The target was a putative gamma-glutamylcyclotransferase from Eubacteriales, or possibly one domain of it.

Target sequence: MIKIFVYGTLMRGGCYHKQFLAGHKFLGKGVISDYALYDLGSYPGIVPEEGEQVKGEVYGIDWRTMHKIDDLEDKGSLYSRKRVKVMLEDGKFTRAYIYVWNGPVSPENKVDFDRQPWREKDS

Starting antibody Fv, with each chain numbered sequentially: VH: QVQLQESGPGLVAPSQSLSITCTVSGFSLSSSEVNWVRQPPGKGLEWLGMIYDEKHLYYNSALKSRLSISKDNSKSQVFLKMNSLHTDDTARYYCARSEKERLDYWGQGTTLTVSS VL: DIVLTQSPASLSASVGETVTITCRASGNIKNFVAWYQQKQGKSPQLLVYSAKKLADGVPSRFSGSGSGTQYSLKINSLQPEDFGSYYCQHLVSYPRTFGGGTKLEIK

In silico complex, binder last:
């Protein structure tokens, strides 16, 4: 079982959740440290930033689903996949893969922790 | 089906202002990026700017002082305004949707001629 | 601003040949690269995004490659419908500049 931490369009209620994560085990809500969340418009990105935190969800998936998510995230261009420590709501830690944004961010578009999780705009 | 269609004045005198409208259908403008790109006759493509919302609005560095991009989500329209027109602004003007850092759908373009 | 230098500016080749068009950036563009085809009198159409991924409906004879500052579009086994102009674009920063274009003529 592979663990993934998601913070954007793959979260429950997000536009890609059903396509990629439906039927996979939800392992809980969690927080990662030393990453900041940025609103990029129609989707978010996280970048390394000491002292910042990101709220998200952890799922257990298989290797085939990981490969499909790599394609969704254009791994090696738009995002890089990394493995990080996640603090779950019960205070336990787990390790999960995340997708780290490789493109530009604007400081005014940082999403502070108390305004997380990131949410898609309503149509 | 995703569609973008440009409309503009066709012919404008130098020193006047341009206003071109991009009308979109088949997708939600409120949750999408729209870019403006122009192409002078016989020449290459030049990116002019992109709007998603007021926090995600960017312009070509060389043209920034003369450009304004805005949109009306309720009318499914994006607007390009350019002031102080020169004959060098003669080009075909395109609007194009972008998603995940590529311009995936383009309009047919509209030709602007700047001539006295 | 990042400048894209595209080469060659024009190219003539026969049906069945393989051609390669290159795009060199003045700074690292991190695979934030798209390639477009423009047939005469038509709008540009997306061929390749993220340096190497094919857009929907694009034939597998097209492929993108590269990293860092150097990128290429390869067209295997040229077909008559492949003639036209080709443009690279970077989208790693603003402005999202284009290369100068390559005109491909079929003999």
């Amino acid at each position: 079982m592979i663990k993934i931490f998601v913070y954007g369009t793959l979260m429950r209620g997000g536009c890609y959740h059903k396509q990629f994560l439906a039927g996979h085990k939800f392992l809980g809500k969690g927080v990662i440290s030393d990453y900041a969340l940025y609103d990029l418009g129609s989707y978010p990105g996280i970048v390394p930033e000491e002292g910042e935190q990101v709220k998200g969800e952890v799922y257990g998936i298989d290797w085939r689903t990981m490969h499909k998510i790599d394609d969704l995230e254009d791994k090696g261009s738009l995002y890089s996949r990394k493995r990080v420590k996640v603090m779950l709501e019960d205070g336990k830690f787990t390790r999960a893969y995340i997708y780290v944004w490789n493109g530009p961010v604007s400081p005014e578009n940082k999403v502070d922790f108390d305004r997380q999780p990131w949410r898609e705009k309503d149509s | 089906q995703v569609q973008l269609q440009e409309s503009g004045p066709g012919l404008v005198a130098p020193s006047q202002s341009l206003s071109i409208t991009c009308t979109v259908s088949g997708f939600s403008l409120s949750s999408s990026e729209v870019n403006w790109v122009r192409q002078p006759p016989g020449k290459g493509l030049e990116w002019l700017g992109m709007i998603y919302d007021e926090k995600h609005l960017y312009y070509n560095s060389a043209l920034k002082s003369r450009l304004s991009i805005s949109k009306d989500n309720s009318k499914s329209q994006v607007f390009l305004k350019m002031n102080s027109l020169h004959t060098d602004d003669t080009a075909r003007y395109y609007c194009a949707r972008s998603e995940k850092e590529r311009l995936d759908y383009w309009g047919q373009g509209t030709t602007l001629t700047v001539s006295s | 601003d990042i400048v894209l230098t595209q080469s060659p500016a024009s190219l003539s080749a026969s049906v069945g040949e393989t051609v390669t068009i290159t795009c060199r950036a003045s700074g690292n563009i991190k695979n934030f690269v798209a390639w477009y085809q423009q047939k005469q009198g038509k709008s540009p159409q997306l061929l390749v995004y993220s340096a190497k991924k094919l857009a929907d409906g694009v034939p597998s004879r097209f492929s993108g490659s590269g990293s860092g500052t150097q990128y290429s579009l390869k067209i295997n086994s040229l077909q008559p419908e492949d003639f036209g102009s080709y443009y690279c674009q970077h989208l790693v920063s603003y402005p999202r500049t284009f290369g100068g274009g390559t005109k491909l003529e079929i003999k």

All structures and outcomes described here were computational predictions, and none was tested experimentally.

The first step put arginine in place of heavy-chain Lys55, phenylalanine in place of heavy-chain His56 and methionine in place of light-chain Phe32. The calculation strongly disfavored it relative to the starting design, which remained the reference. Lys55 and His56 had hydrogen-bonded to target Asn109, while Phe32 had rested against target Ser77, Leu78 and Trp101 to Gly103. The variant could not be placed reliably, leaving the cause unresolved.

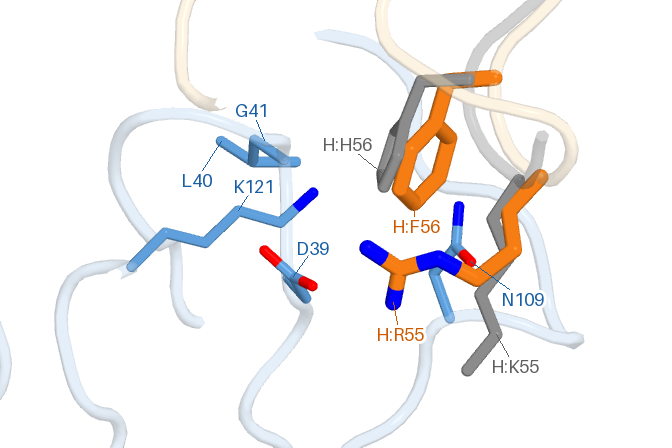
Heavy-chain Phe56 and Arg55 overlaid on the earlier pose near target Asp39 and Asn109, with old side chains gray, new ones orange and target residues blue. Here and below, any dashes link polar atoms that lie close in one sampled model; a bond that most other predictions lack is treated as absent in the text.

Arginine in place of heavy-chain Tyr52, tyrosine in place of heavy-chain His56 and tryptophan in place of light-chain Phe32 were also strongly disfavored. No dependable complex emerged. Tyr52 had hydrogen-bonded to the backbone of target Gly41 and lain against target Lys121, which might repel an arginine.

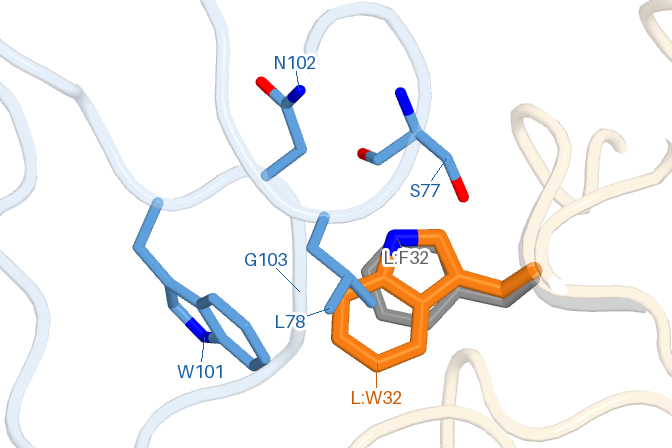
Light-chain Trp32 overlaid on the earlier pose near target Leu78 and Trp101.

The third step combined arginine in place of heavy-chain Lys55, phenylalanine in place of heavy-chain His56 and tyrosine in place of light-chain Val92. It was favored and became the reference. In CDR-H2, Arg55 formed a salt bridge with target Asp39, while Phe56 gave up the histidine's hydrogen bonds but still covered target Asp39 to Gly41 and Asn109. In CDR-L3, valine had only grazed target Pro104, whereas Tyr92 packed against it and Gly103. Glycine and proline offer surfaces that suit flat rings. Since the first step shared both heavy-chain mutations, the light chain accounted for the contrast.

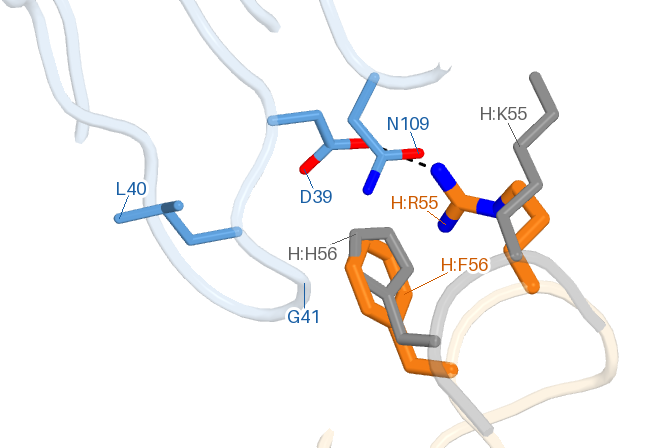
Heavy-chain Phe56 and Arg55 beside target Asp39, Leu40, Gly41 and Asn109.

With leucine in place of heavy-chain Phe56 and glutamate in place of light-chain Tyr92, the design was heavily disfavored. Its binding mode was uncertain, but the loss of rings over target Gly41 and Pro104 offered a plausible explanation.

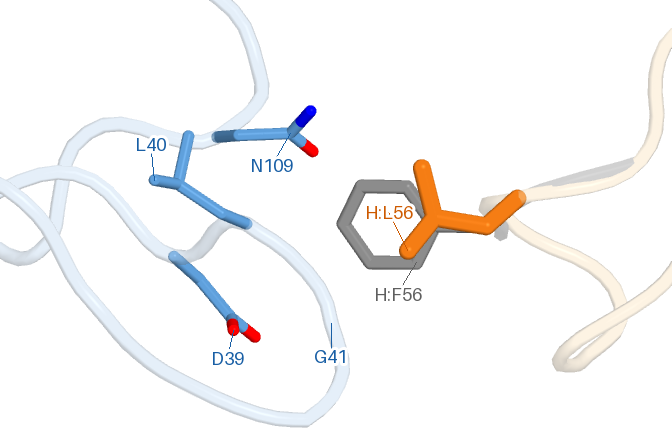
Heavy-chain Leu56 overlaid on the earlier pose near target Asp39 to Gly41 and Asn109.

The calculation likewise strongly disfavored leucine in place of light-chain Phe32 together with asparagine in place of light-chain Tyr92. The two rings had covered target Leu78 and Trp101 to Pro104. Smaller residues may have left this patch underfilled, although no reliable pose was available to show it.

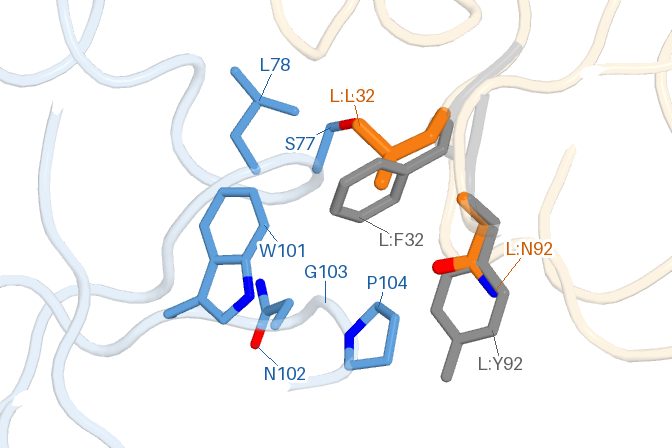
Light-chain Leu32 and Asn92 overlaid on the earlier pose near target Leu78 and Trp101 to Pro104.

Methionine in place of heavy-chain Phe56, aspartate in place of heavy-chain Lys100 and tyrosine in place of light-chain Phe32 were disfavored by a wide margin. The complex was again poorly defined. Lys100, in CDR-H3, had touched target Tyr43 and hydrogen-bonded to the backbone of target Leu72. Aspartate could not donate that bond and would bring negative charge toward an acidic stretch.

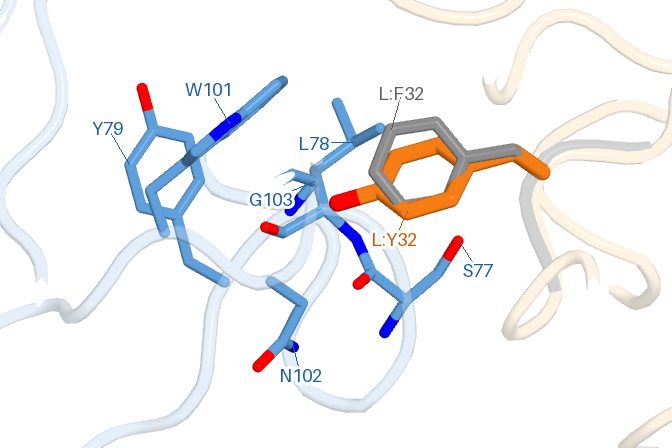
Light-chain Tyr32 overlaid on the earlier pose near target Leu78, Tyr79 and Trp101.

The seventh step, with alanine in place of heavy-chain Ser31, tryptophan in place of heavy-chain Phe56 and phenylalanine in place of light-chain Tyr49, was disfavored. Ala31 remained peripheral, Trp56 covered the same target residues as phenylalanine, and framework residue Phe49 still met target Asp74. Heavy-chain Lys100 even gained contact with target Leu78, so the contacts did not explain the decline.

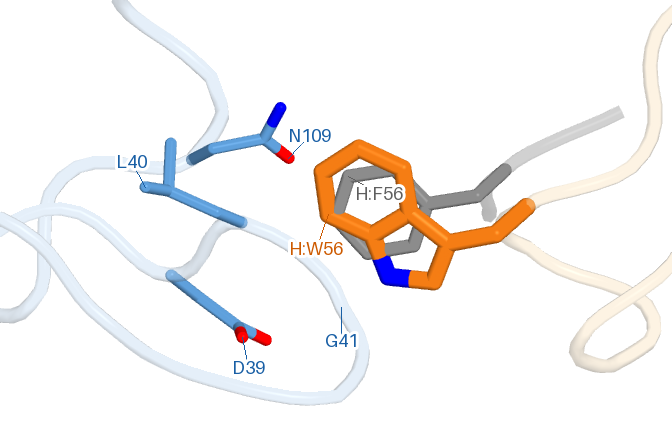
Heavy-chain Trp56 beside target Asp39, Leu40, Gly41 and Asn109.

Three light-chain mutations followed, proline in place of Asn31, isoleucine in place of Phe32 and tyrosine in place of Ser50, and the calculation strongly disfavored them. Asn31 had hydrogen-bonded to target Gly76 and Ser77, and Ser50 to target Asp74. Proline lacks both the side-chain amide and the backbone NH, and tyrosine may have been too bulky, but the pose was too uncertain to confirm either idea.

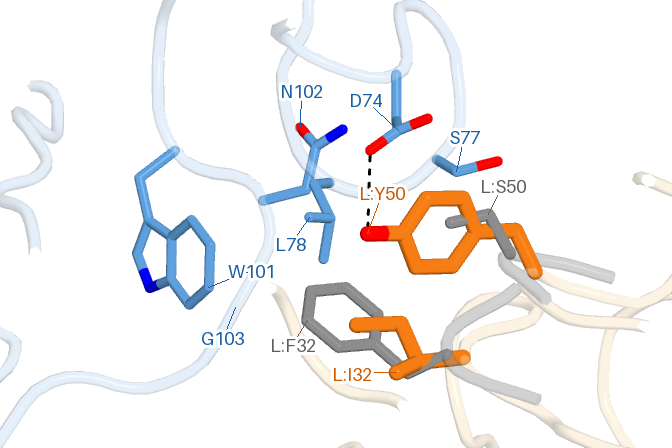
Light-chain Tyr50 and Ile32 with target Asp74, Ser77, Leu78 and Trp101.

Arginine in place of light-chain Ser50, paired with phenylalanine in place of light-chain Tyr92, was also strongly disfavored. No trustworthy pose resulted. Although arginine complemented target Asp74 in charge, it may not have fitted where serine had made a close hydrogen bond.

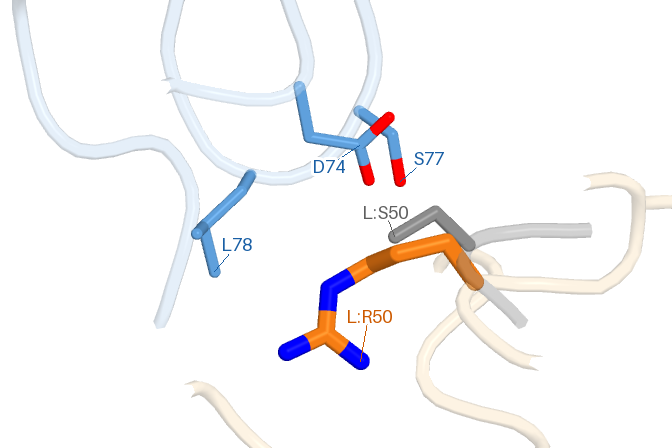
Light-chain Arg50 with target Asp74, Ser77 and Leu78.

The tenth step introduced glycine in place of heavy-chain Glu101, methionine in place of light-chain Phe32 and threonine in place of light-chain Ser93. The calculation favored this set, which was carried forward. Gly101 lost the glutamate's hydrogen bond to target Tyr43 and its contact with target Leu78, which heavy-chain Lys100 now reached. Met32 retained target Leu78 and Asn102 but not Trp101 or Gly103, and Thr93 merely brushed target Pro104. Removing a carboxylate near an acidic surface may have outweighed these losses. Methionine, part of the disfavored first step, was evidently acceptable in this setting.

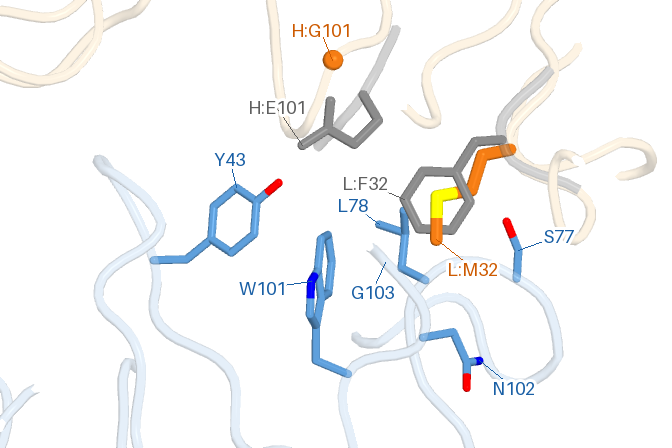
Light-chain Met32 and heavy-chain Gly101 with target Tyr43, Leu78 and Asn102.

Leucine in place of heavy-chain Glu33, threonine in place of light-chain Met32 and tyrosine in place of light-chain Lys53 were strongly disfavored against the new reference. The variant lacked a credible pose. Lys53 had formed salt bridges with target Asp71 and Asp74, which neutral tyrosine could not replace, and threonine may have been too short to reach target Leu78.

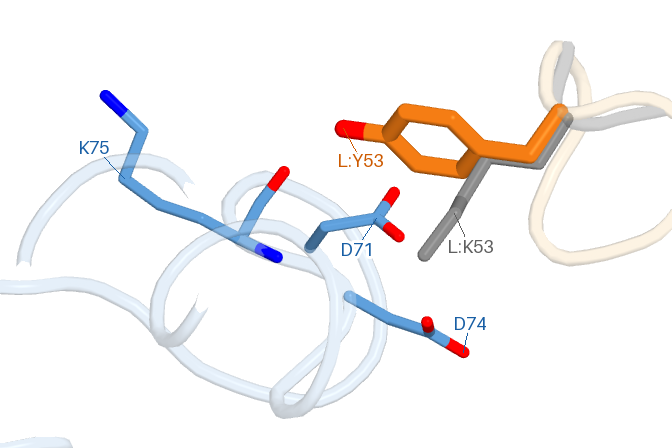
Light-chain Tyr53 overlaid on the earlier pose near target Asp71, Asp74 and Lys75.

Phenylalanine in place of heavy-chain Glu99 and tyrosine in place of light-chain Leu91 were favored by the calculation, giving a new reference. Phe99, like the glutamate, only skimmed target Tyr16. Leu91 had made no persistent contact, whereas Tyr91 packed against target Leu78. Added hydrophobic cover, removal of another negative charge, or both may have offset the loss of a hydrogen bond between heavy-chain Ser30 and target Asp122.

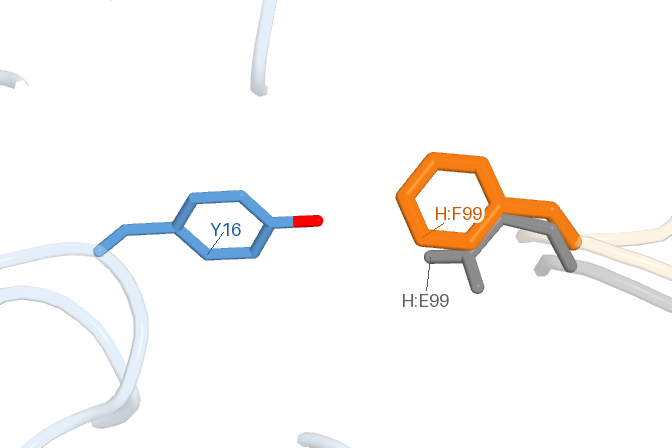
Heavy-chain Phe99 beside target Tyr16.

The thirteenth step put leucine in place of Ser30, tyrosine in place of Asp53 and tyrosine in place of Phe56, all in the heavy chain, and was disfavored. Leu30 gained contact with target Asp122, but Tyr53 only packed against target Lys121, where aspartate had formed a salt bridge. Tyr56 hydrogen-bonded to target Asp39 while losing contact with target Leu40 and Asn109. The new interactions apparently did not repay those surrendered.

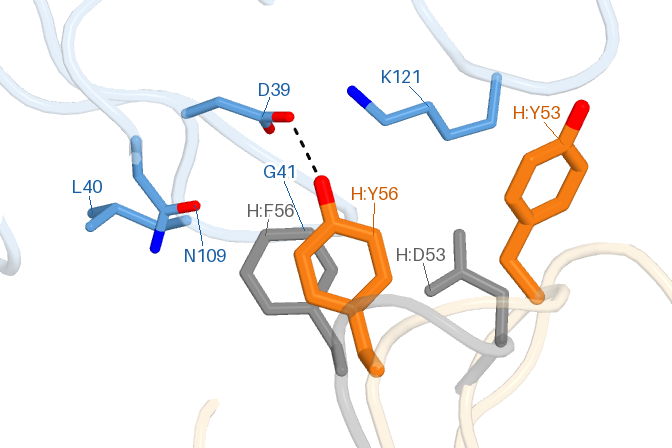
Heavy-chain Tyr56 and Tyr53 with target Asp39, Gly41, Asn109 and Lys121.

The combination of leucine in place of heavy-chain Lys100, aspartate in place of light-chain Ser50 and phenylalanine in place of light-chain Tyr91 was strongly disfavored. Leu100 and Phe91 preserved their predecessors' packing, but the lysine's hydrogen bond to target Leu72 and salt bridge with target Glu73 disappeared. Asp50 placed a like charge beside target Asp74, and several neighboring light-chain contacts were lost. Poorer charge complementarity was the likeliest explanation.

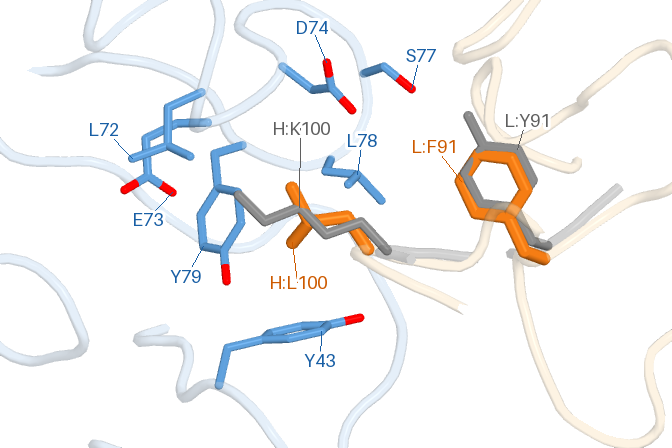
Heavy-chain Leu100 and light-chain Phe91 with target Tyr43, Leu72 to Asp74 and Leu78.

The best design was therefore that of the twelfth step, which was strongly favored over the start and had a confidently predicted interface. It carried heavy-chain Arg55, Phe56, Phe99 and Gly101, and light-chain Met32, Tyr91, Tyr92 and Thr93.

Final sequence: VH: QVQLQESGPGLVAPSQSLSITCTVSGFSLSSSEVNWVRQPPGKGLEWLGMIYDERFLYYNSALKSRLSISKDNSKSQVFLKMNSLHTDDTARYYCARSFKGRLDYWGQGTTLTVSS VL: DIVLTQSPASLSASVGETVTITCRASGNIKNMVAWYQQKQGKSPQLLVYSAKKLADGVPSRFSGSGSGTQYSLKINSLQPEDFGSYYCQHYYTYPRTFGGGTKLEIK

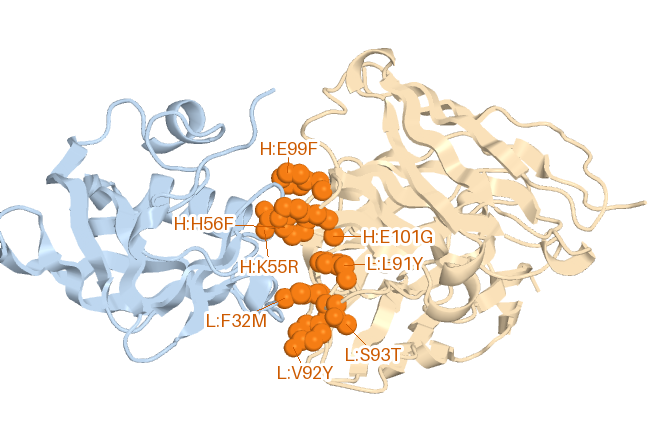
The final complex, with the target pale blue, the antibody pale orange and side chains differing from the start as orange spheres.

Because mutations were always combined, individual preferences remained inferences. Overall, the predictions favored positive residues at heavy-chain 100 and 102 and light-chain 53 against target Asp71, Glu73 and Asp74, supported by hydrogen bonds from light-chain Asn31 and a small, neutral Ser50. Around target Leu78 and Asn102 to Pro104, they favored methionine or phenylalanine at light-chain 32 and tyrosines at light-chain 91 and 92. They also favored heavy-chain Tyr52 and Phe56 over target Gly41, with heavy-chain Arg55 and Asp53 pairing with target Asp39 and Lys121, respectively. The changes to avoid were those that added negative charge near the acidic stretch, removed salt bridges, enlarged light-chain Ser50 or took the ring away from heavy-chain 56 or light-chain 92.